Q: The target is the ribosomal silencing factor RsfS from Clostridia: MQEKELALQATQILYDHRAQDILGLRVAHLTVVTDYLVIASGTNALHVRALQEYLEEELEKKGVVRRRVEGEASGRWVVLDYGSVIVHLFHPEERAYYRLERLWDDGQNRLELPFNEDELVRERV

The starting nanobody, numbered sequentially along its chain, is: QVQLQESGGGLVQAGGSLRLSCAASRSIDSLDWMNWYRQPPGMQRELVATIASTGIITYADSVKGRFTISRDRARNTVYLQMNSLKPEDTGVYYCNAGRYYYLLPSADDYWGQGTQVTVSS

This is the structural model for those sequences.
Amino acid sequence: MQEKELALQATQILYDHRAQDILGLRVAHLTVVTDYLVIASGTNALHVRALQEYLEEELEKKGVVRRRVEGEASGRWVVLDYGSVIVHLFHPEERAYYRLERLWDDGQNRLELPFNEDELVRERV
Amino acid sequence: QVQLQESGGGLVQAGGSLRLSCAASRSIDSLDWMNWYRQPPGMQRELVATIASTGIITYADSVKGRFTISRDRARNTVYLQMNSLKPEDTGVYYCNAGRYYYLLPSADDYWGQGTQVTVSS
């Protein structure tokens, strides 16, 4: 519906702009802070900043405006708060180090993504 | 600041068991995750097991069914029960723990000094 649709649209926008390792997680059963997490990586700091800008711009065209953003200056770890959906954008080094999804990914709560990002990333080797 | 101290390593025959402990100097309720890593001789450090504050537990495929991570909040301690040990399990085992800040792109993390596990055939 609205919350899940927003999460899916965020993942689609990130995919369209070549984000890597895109993951959507339903977390409403694990926390009261939000309903969905979207986690993705850019290929470098400039790409992370570009992904943030693309995401904000495309969602704003759909009438969805973020409540808050943190970390944008570094391009290494950016958090975008849309209320029911929180988006984490990582530089690949920070993604691998922190592995934020380990708090939330219970193996049963991944969103099904229409573009199958995990296979796309592996095929690029 | 959190200090982590591992114990329980040692020499054990293949097929044997060990229980590793990681004692934290502060309440583990303030931490979002605790991990066990290991570094086999001449290899890179690898994740073995994770327990998150949410209760989510994950294991590396190589240890599933043989190792069990657990915690004792009253003692501020996380355990790794290692059963059916193999020579391939030999390495230095590290405790790692930390926390994320709400809606900030920041985390604190802490590492222990490691405890040696040697599995002889």
């Amino acid at each position: 519906m609205q919350e899940k649709e927003l999460a899916l649209q965020a993942t689609q926008i990130l995919y369209d702009h070549r984000a890597q390792d895109i993951l959507g997680l339903r977390v409403a059963h694990l926390t009261v802070v939000t309903d969905y997490l979207v986690i993705a990586s850019g290929t470098n700091a400039l790409h992370v900043r570009a992904l943030q800008e693309y995401l904000e711009e495309e969602l704003e065209k759909k009438g969805v405006v973020r409540r808050r953003v943190e970390g944008e200056a570094s391009g290494r770890w950016v958090v975008l708060d849309y209320g029911s959906v929180i988006v984490h954008l990582f530089h690949p080094e920070e993604r691998a180090y922190y592995r934020l999804e380990r708090l939330w990914d219970d193996g049963q709560n991944r969103l099904e993504l229409p573009f199958n990002e995990d296979e796309l990333v592996r095929e690029r080797v | 600041q959190v200090q982590l101290q591992e114990s329980g390593g040692g020499l054990v025959q293949a097929g044997g068991s060990l229980r590793l402990s990681c004692a934290a100097s502060r309440s583990i309720d303030s931490l979002d995750w605790m991990n066990w890593y290991r570094q086999p001789p001449g290899m890179q450090r690898e994740l073995v097991a994770t327990i998150a504050s949410t209760g989510i537990i994950t294991y590396a495929d190589s240890v599933k069914g043989r190792f069990t991570i657990s915690r004792d909040r009253a003692r501020n301690t996380v355990y790794l029960q290692m059963n059916s040990l193999k020579p391939e399990d030999t390495g230095v085992y590290y405790c790692n723990a930390g926390r994320y800040y709400y809606l900030l792109p920041s985390a604190d993390d802490y590492w222990g000094q490691g405890t040696q596990v040697t599995v002889s055939s």

A: Every structure and binding effect here is a computed prediction, however plausible, and none is a measurement.

Q: What do Y100Q, L104S and S106Q do in the binder's CDR3?

A: Together they are predicted to be neutral. Glutamine at 100 still meets target W77 and L100, but loses the tyrosine's contact with target L103 and its hydrogen bond to the Y98 backbone. Serine at 104 only grazes target E70, where leucine rested, and position 106 stays peripheral. The lost contacts carry no evident cost, and the start remains the incumbent.

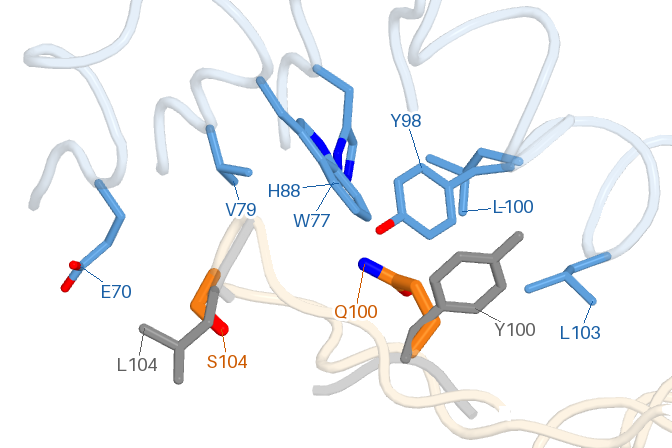
Y100Q and L104S near target E70, W77, Y98 and L100, with old side chains gray, new ones orange and target residues blue. Here and below, any dashes link polar atoms that lie close in one sampled model; the text follows the consensus of the predictions, so the two can differ.

Q: How about W33L in CDR1 with R99E in CDR3?

A: That is a large predicted loss, with no reliable binding pose. Neither original residue touches the target steadily, so the contacts don't explain it. The incumbent stays.

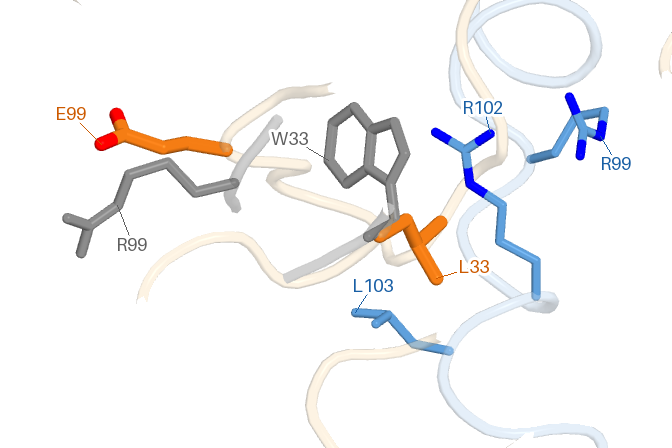
W33L and R99E, laid onto the earlier pose, near target R99, R102 and L103.

Q: And T58D in CDR2 with Y102I in CDR3?

A: The pair scores above the start and becomes the incumbent. Tyrosine at 102 lay against target V33. Isoleucine also reaches target L37 and W104, and its backbone hydrogen-bonds to H88, suggesting that a compact, branched side chain settles better into this hydrophobic patch. The new aspartate just brushes target R99, while binder I56 loses contact with target W104. Neither mutation can be credited alone.

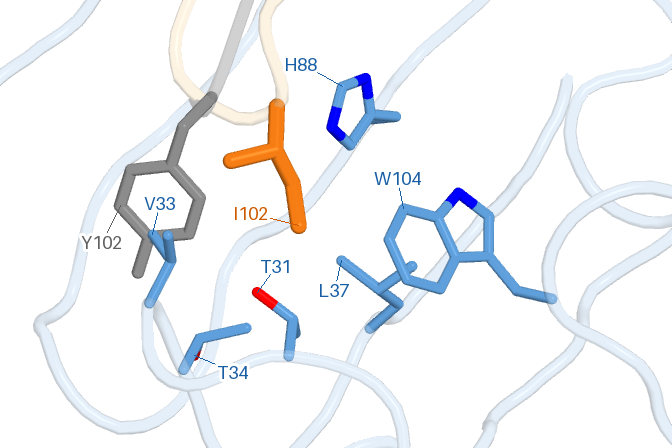
Y102I, with the old binder laid onto the new pose, among target V33, L37, H88 and W104.

Q: What comes of Y100F, P105Y and D109L, all in CDR3?

A: The modelled interaction gets much weaker, with no dependable pose, and the trio is dropped. It removes the hydroxyl that can bond to target Y98's backbone, the proline nestled against target E70, W77 and V79, and the aspartate bonded to target Y97. Any of these could contribute.

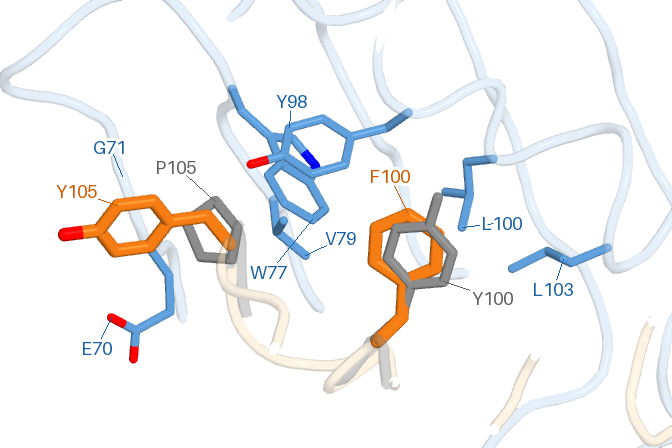
Y100F and P105Y beside target E70, W77, V79 and Y98.

Q: What about L103Y alone, in CDR3?

A: It scores far below the incumbent and is discarded. The binder's leucine sits against target V33 and I86, and with tyrosine no convincing pose emerges. That aliphatic patch probably accommodates a larger, hydroxyl-bearing ring poorly.

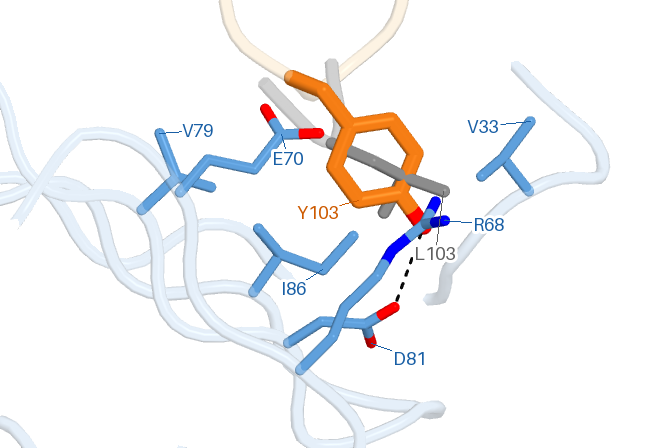
L103Y near target V33, V79, D81 and I86.

Q: How does I56K in CDR2 fare?

A: It is expected to be a much weaker binder, so isoleucine stays. I56 leans on target D106, which might seem a natural partner for lysine, yet the complex has no trustworthy pose. Branched, nonpolar bulk may matter more here than an opposite charge.

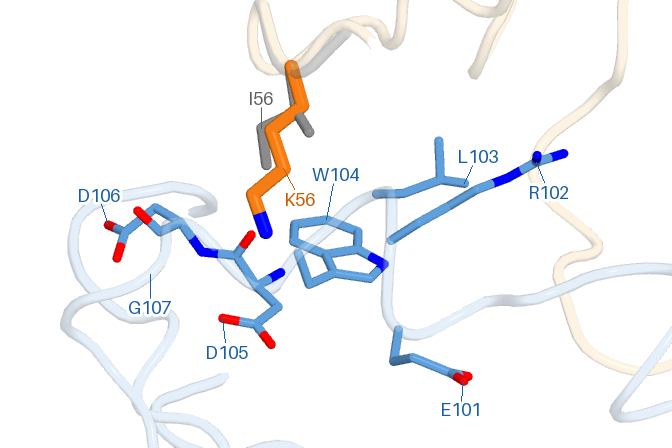
I56K, laid onto the earlier pose, beside target W104, D105 and D106.

Q: And I56S together with I102L?

A: A large predicted loss follows, without a settled pose, and neither is kept. Serine removes most of the side chain that met target D106. Leucine moves the branch point of the residue fitted against target V33, L37 and W104. Either could disturb the fit.

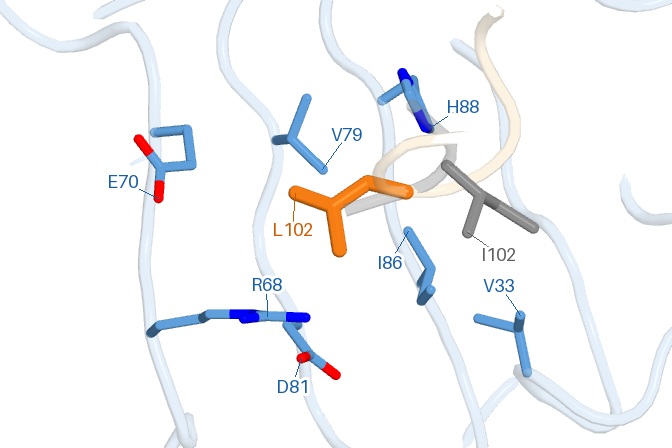
I102L near target V33, V79, I86 and H88.

Q: What happens with A52S in CDR2 plus I102Y?

A: They are predicted to be strongly deleterious, with the pose left uncertain, so the incumbent stands. Serine puts a hydroxyl where alanine touched target L103, and tyrosine replaces the isoleucine lodged by target V33, L37 and W104. The start docked with that tyrosine, which casts some suspicion on the serine, though the backgrounds differ.

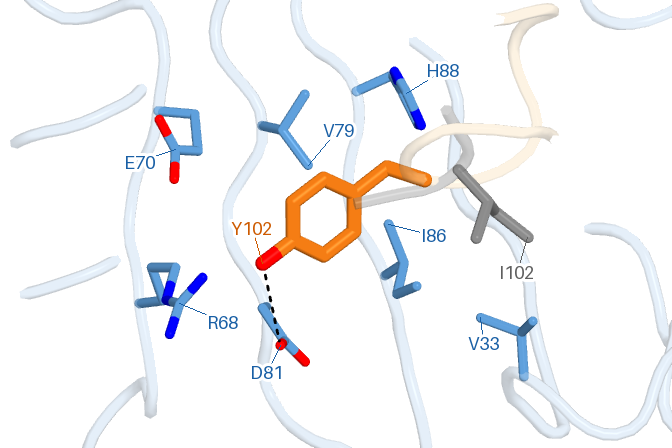
I102Y near target V33, V79, I86 and H88.

Q: What do W33L and L103N do together?

A: The modelled interaction weakens sharply, no credible pose appears, and both are dropped. In the incumbent, binder W33 now rests on target L103, while binder L103 covers target V33 and I86. Polar asparagine would suit that greasy patch badly, but W33L also appeared in an earlier loss, so the cause is unresolved.

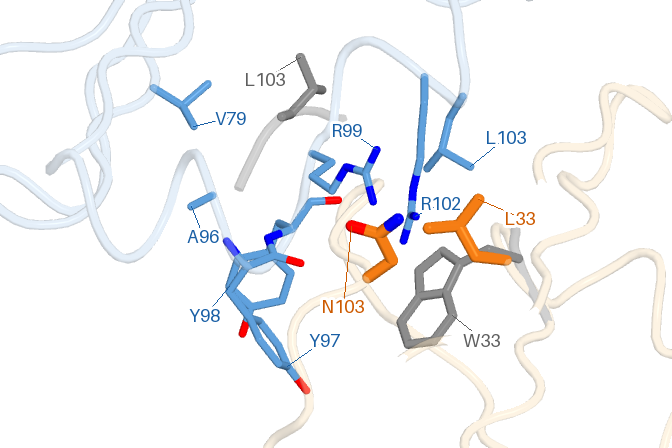
L103N and W33L, laid onto the earlier pose, with target V79, Y98, R102 and L103.

Q: How about W33S, with G98Q and Y100F in CDR3?

A: This is a predicted gain, and all three enter the incumbent. Glutamine hydrogen-bonds to target R102, where glycine made no lasting contact. Serine only skims target R102 and L103, perhaps leaving room for the arginine, which now also meets the binder's framework L47. Phenylalanine keeps the contacts with target W77, Y98, L100 and L103 but gives up the hydrogen bond. Binder I56 regains target W104, and binder A107 reaches target W77. The credit cannot be divided.

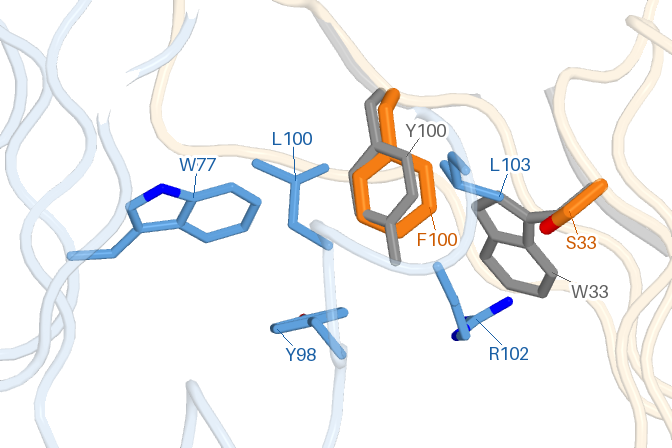
Y100F and W33S beside target W77, Y98, L100, R102 and L103.

Q: And S33A with D58G?

A: These score about level with the incumbent, which is retained. Alanine stays marginally in touch with target L103, glycine gives up the aspartate's faint contact with target R102, and binder L47 loses R102 too. Neither the hydroxyl nor the carboxylate seems essential.

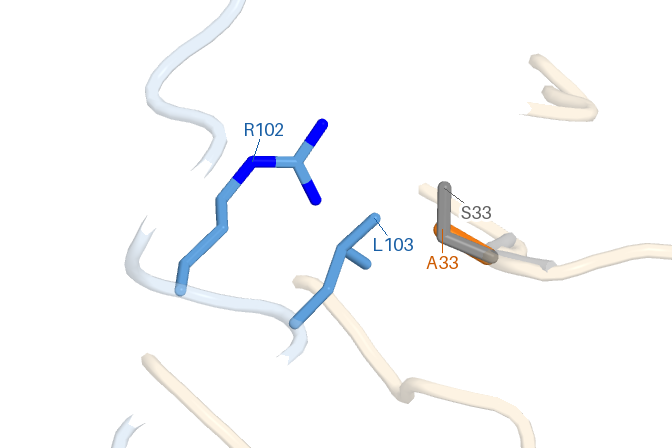
S33A near target R102 and L103.

Q: What does F100V do?

A: It is predicted to be neutral, and phenylalanine stays. The ring spans target W77, Y98, L100 and L103, whereas valine reaches only L103. As in the glutamine trial, fewer contacts here bring no clear penalty.

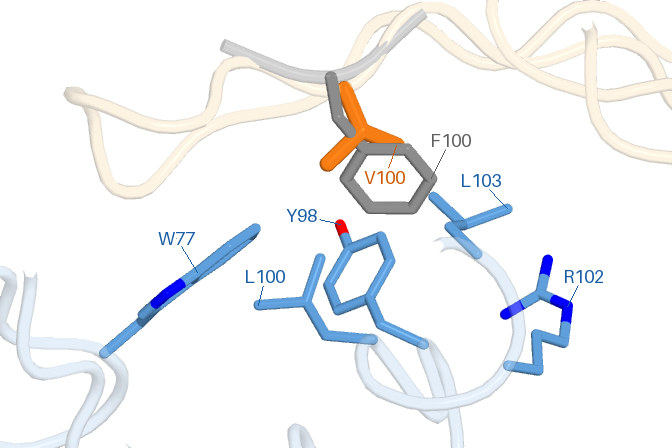
F100V among target W77, Y98, L100 and L103.

Q: What about Y101D in CDR3?

A: It is predicted to be beneficial and joins the incumbent. Neither side chain contacts the target consistently, so the contacts offer no explanation. An effect on loop shape or overall charge is only a guess.

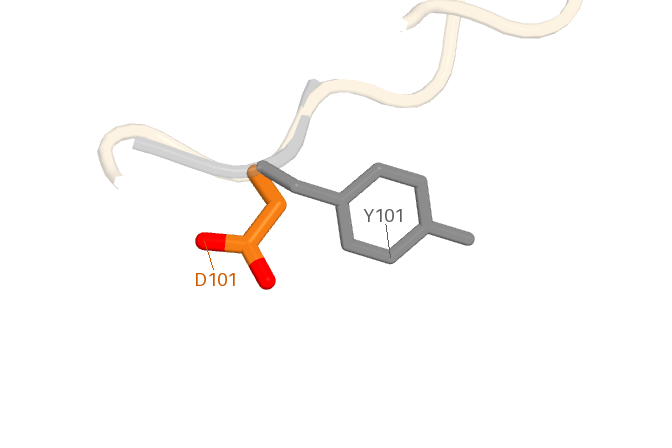
Y101D, with no target residue close enough to be drawn.

Q: How does D109N fare?

A: It scores below the incumbent and is not kept. Aspartate lies against target Y97 and hydrogen-bonds to it, while asparagine only grazes Y97 and Y98. Binder F100 also loses target W77 and Y98. A carboxylate is a stronger hydrogen-bond acceptor than an amide, which may help it anchor the loop.

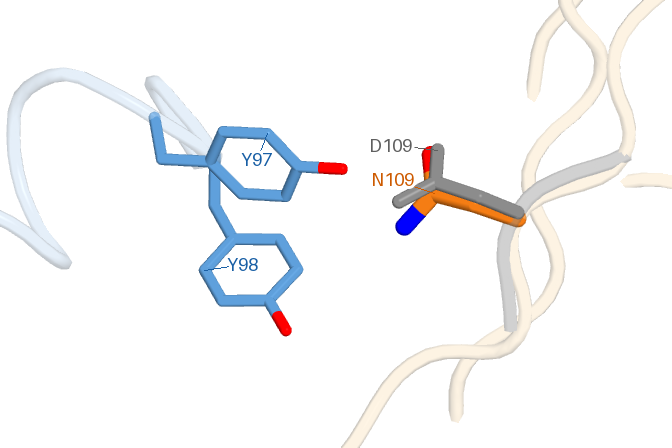
D109N beside target Y97 and Y98.

Q: And L104R in CDR3 combined with D109N?

A: That is expected to be a weaker binder, so the incumbent holds. Arginine keeps leucine's contact with target E70 and adds a salt bridge to it. However, asparagine again loses the bond to target Y97, and binder D58 loses the salt bridge it makes to target R99 in the incumbent. The new ion pair does not appear to rescue D109N.

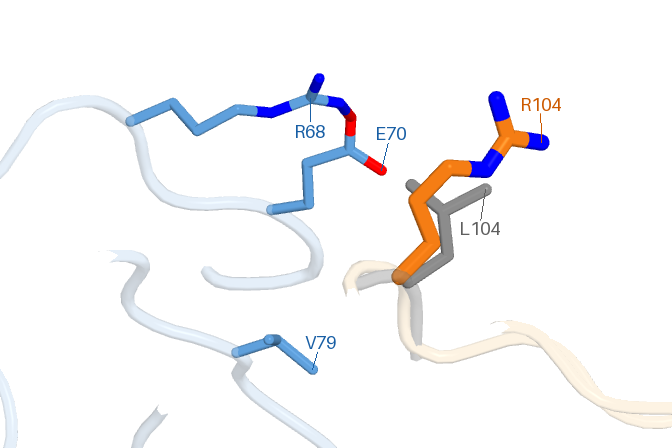
L104R near target R68, E70 and V79.

Q: What comes of I102V with P105L?

A: The pair is a large predicted loss and is set aside. Valine leaves target V33, L37 and W104, loses the backbone bond to H88, and only brushes E70 and V79. Leucine keeps proline's partners, target E70, W77 and V79, and adds G71. Binder T54 gains contacts with target L103 and W104, but binder L103 loses target V33 and I86, and binder I56 loses target L30. CDR3 seems to shift, whether from the shorter side chain or the loss of proline's rigidity.

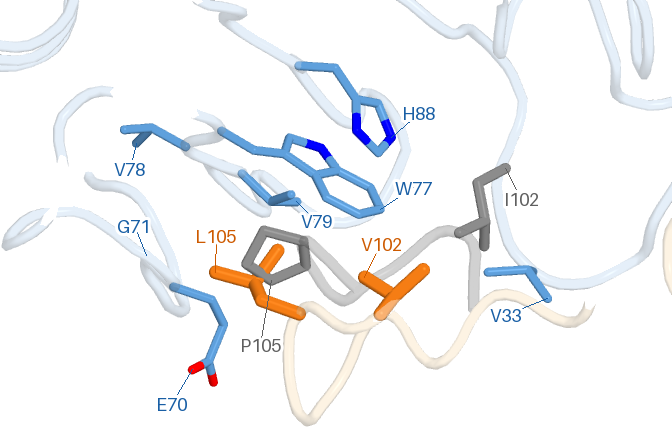
P105L and I102V near target V33, E70, W77, V79 and H88.

Q: Which design is best overall?

A: The one carrying W33S, T58D, G98Q, Y100F, Y101D and Y102I. It scores far above the start, with a moderately confident predicted interface. Its sequence is: QVQLQESGGGLVQAGGSLRLSCAASRSIDSLDSMNWYRQPPGMQRELVATIASTGIIDYADSVKGRFTISRDRARNTVYLQMNSLKPEDTGVYYCNAQRFDILLPSADDYWGQGTQVTVSS

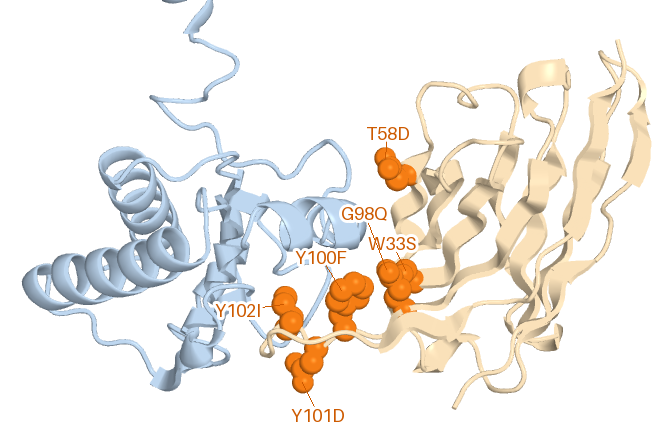
The whole final complex, with the target pale blue, the binder pale orange and side chains that differ from the start as orange spheres.

Q: What does this target want from a binder?

A: The predictions favor an aliphatic CDR3 core: I102 against target V33, L37 and W104, L103 against target V33 and I86, and P105 over target W77 and V79. They also favor aspartate at 109 for target Y97 and isoleucine at 56 by target L30 and the W104 to D106 stretch. In the best design, binder N35, T50 and Q98 hydrogen-bond to target R102, with a small residue at 33 nearby, and binder A52 meets target L103. Position 100 is forgiving, D58 seems dispensable, and aspartate at 101 is preferred to tyrosine for unclear reasons.

The clearest things to avoid are tyrosine at binder position 103, lysine at 56 and asparagine at 109. Leucine at 33, serine at 52, and replacing I102 or P105 also accompany predicted losses, though only in combinations.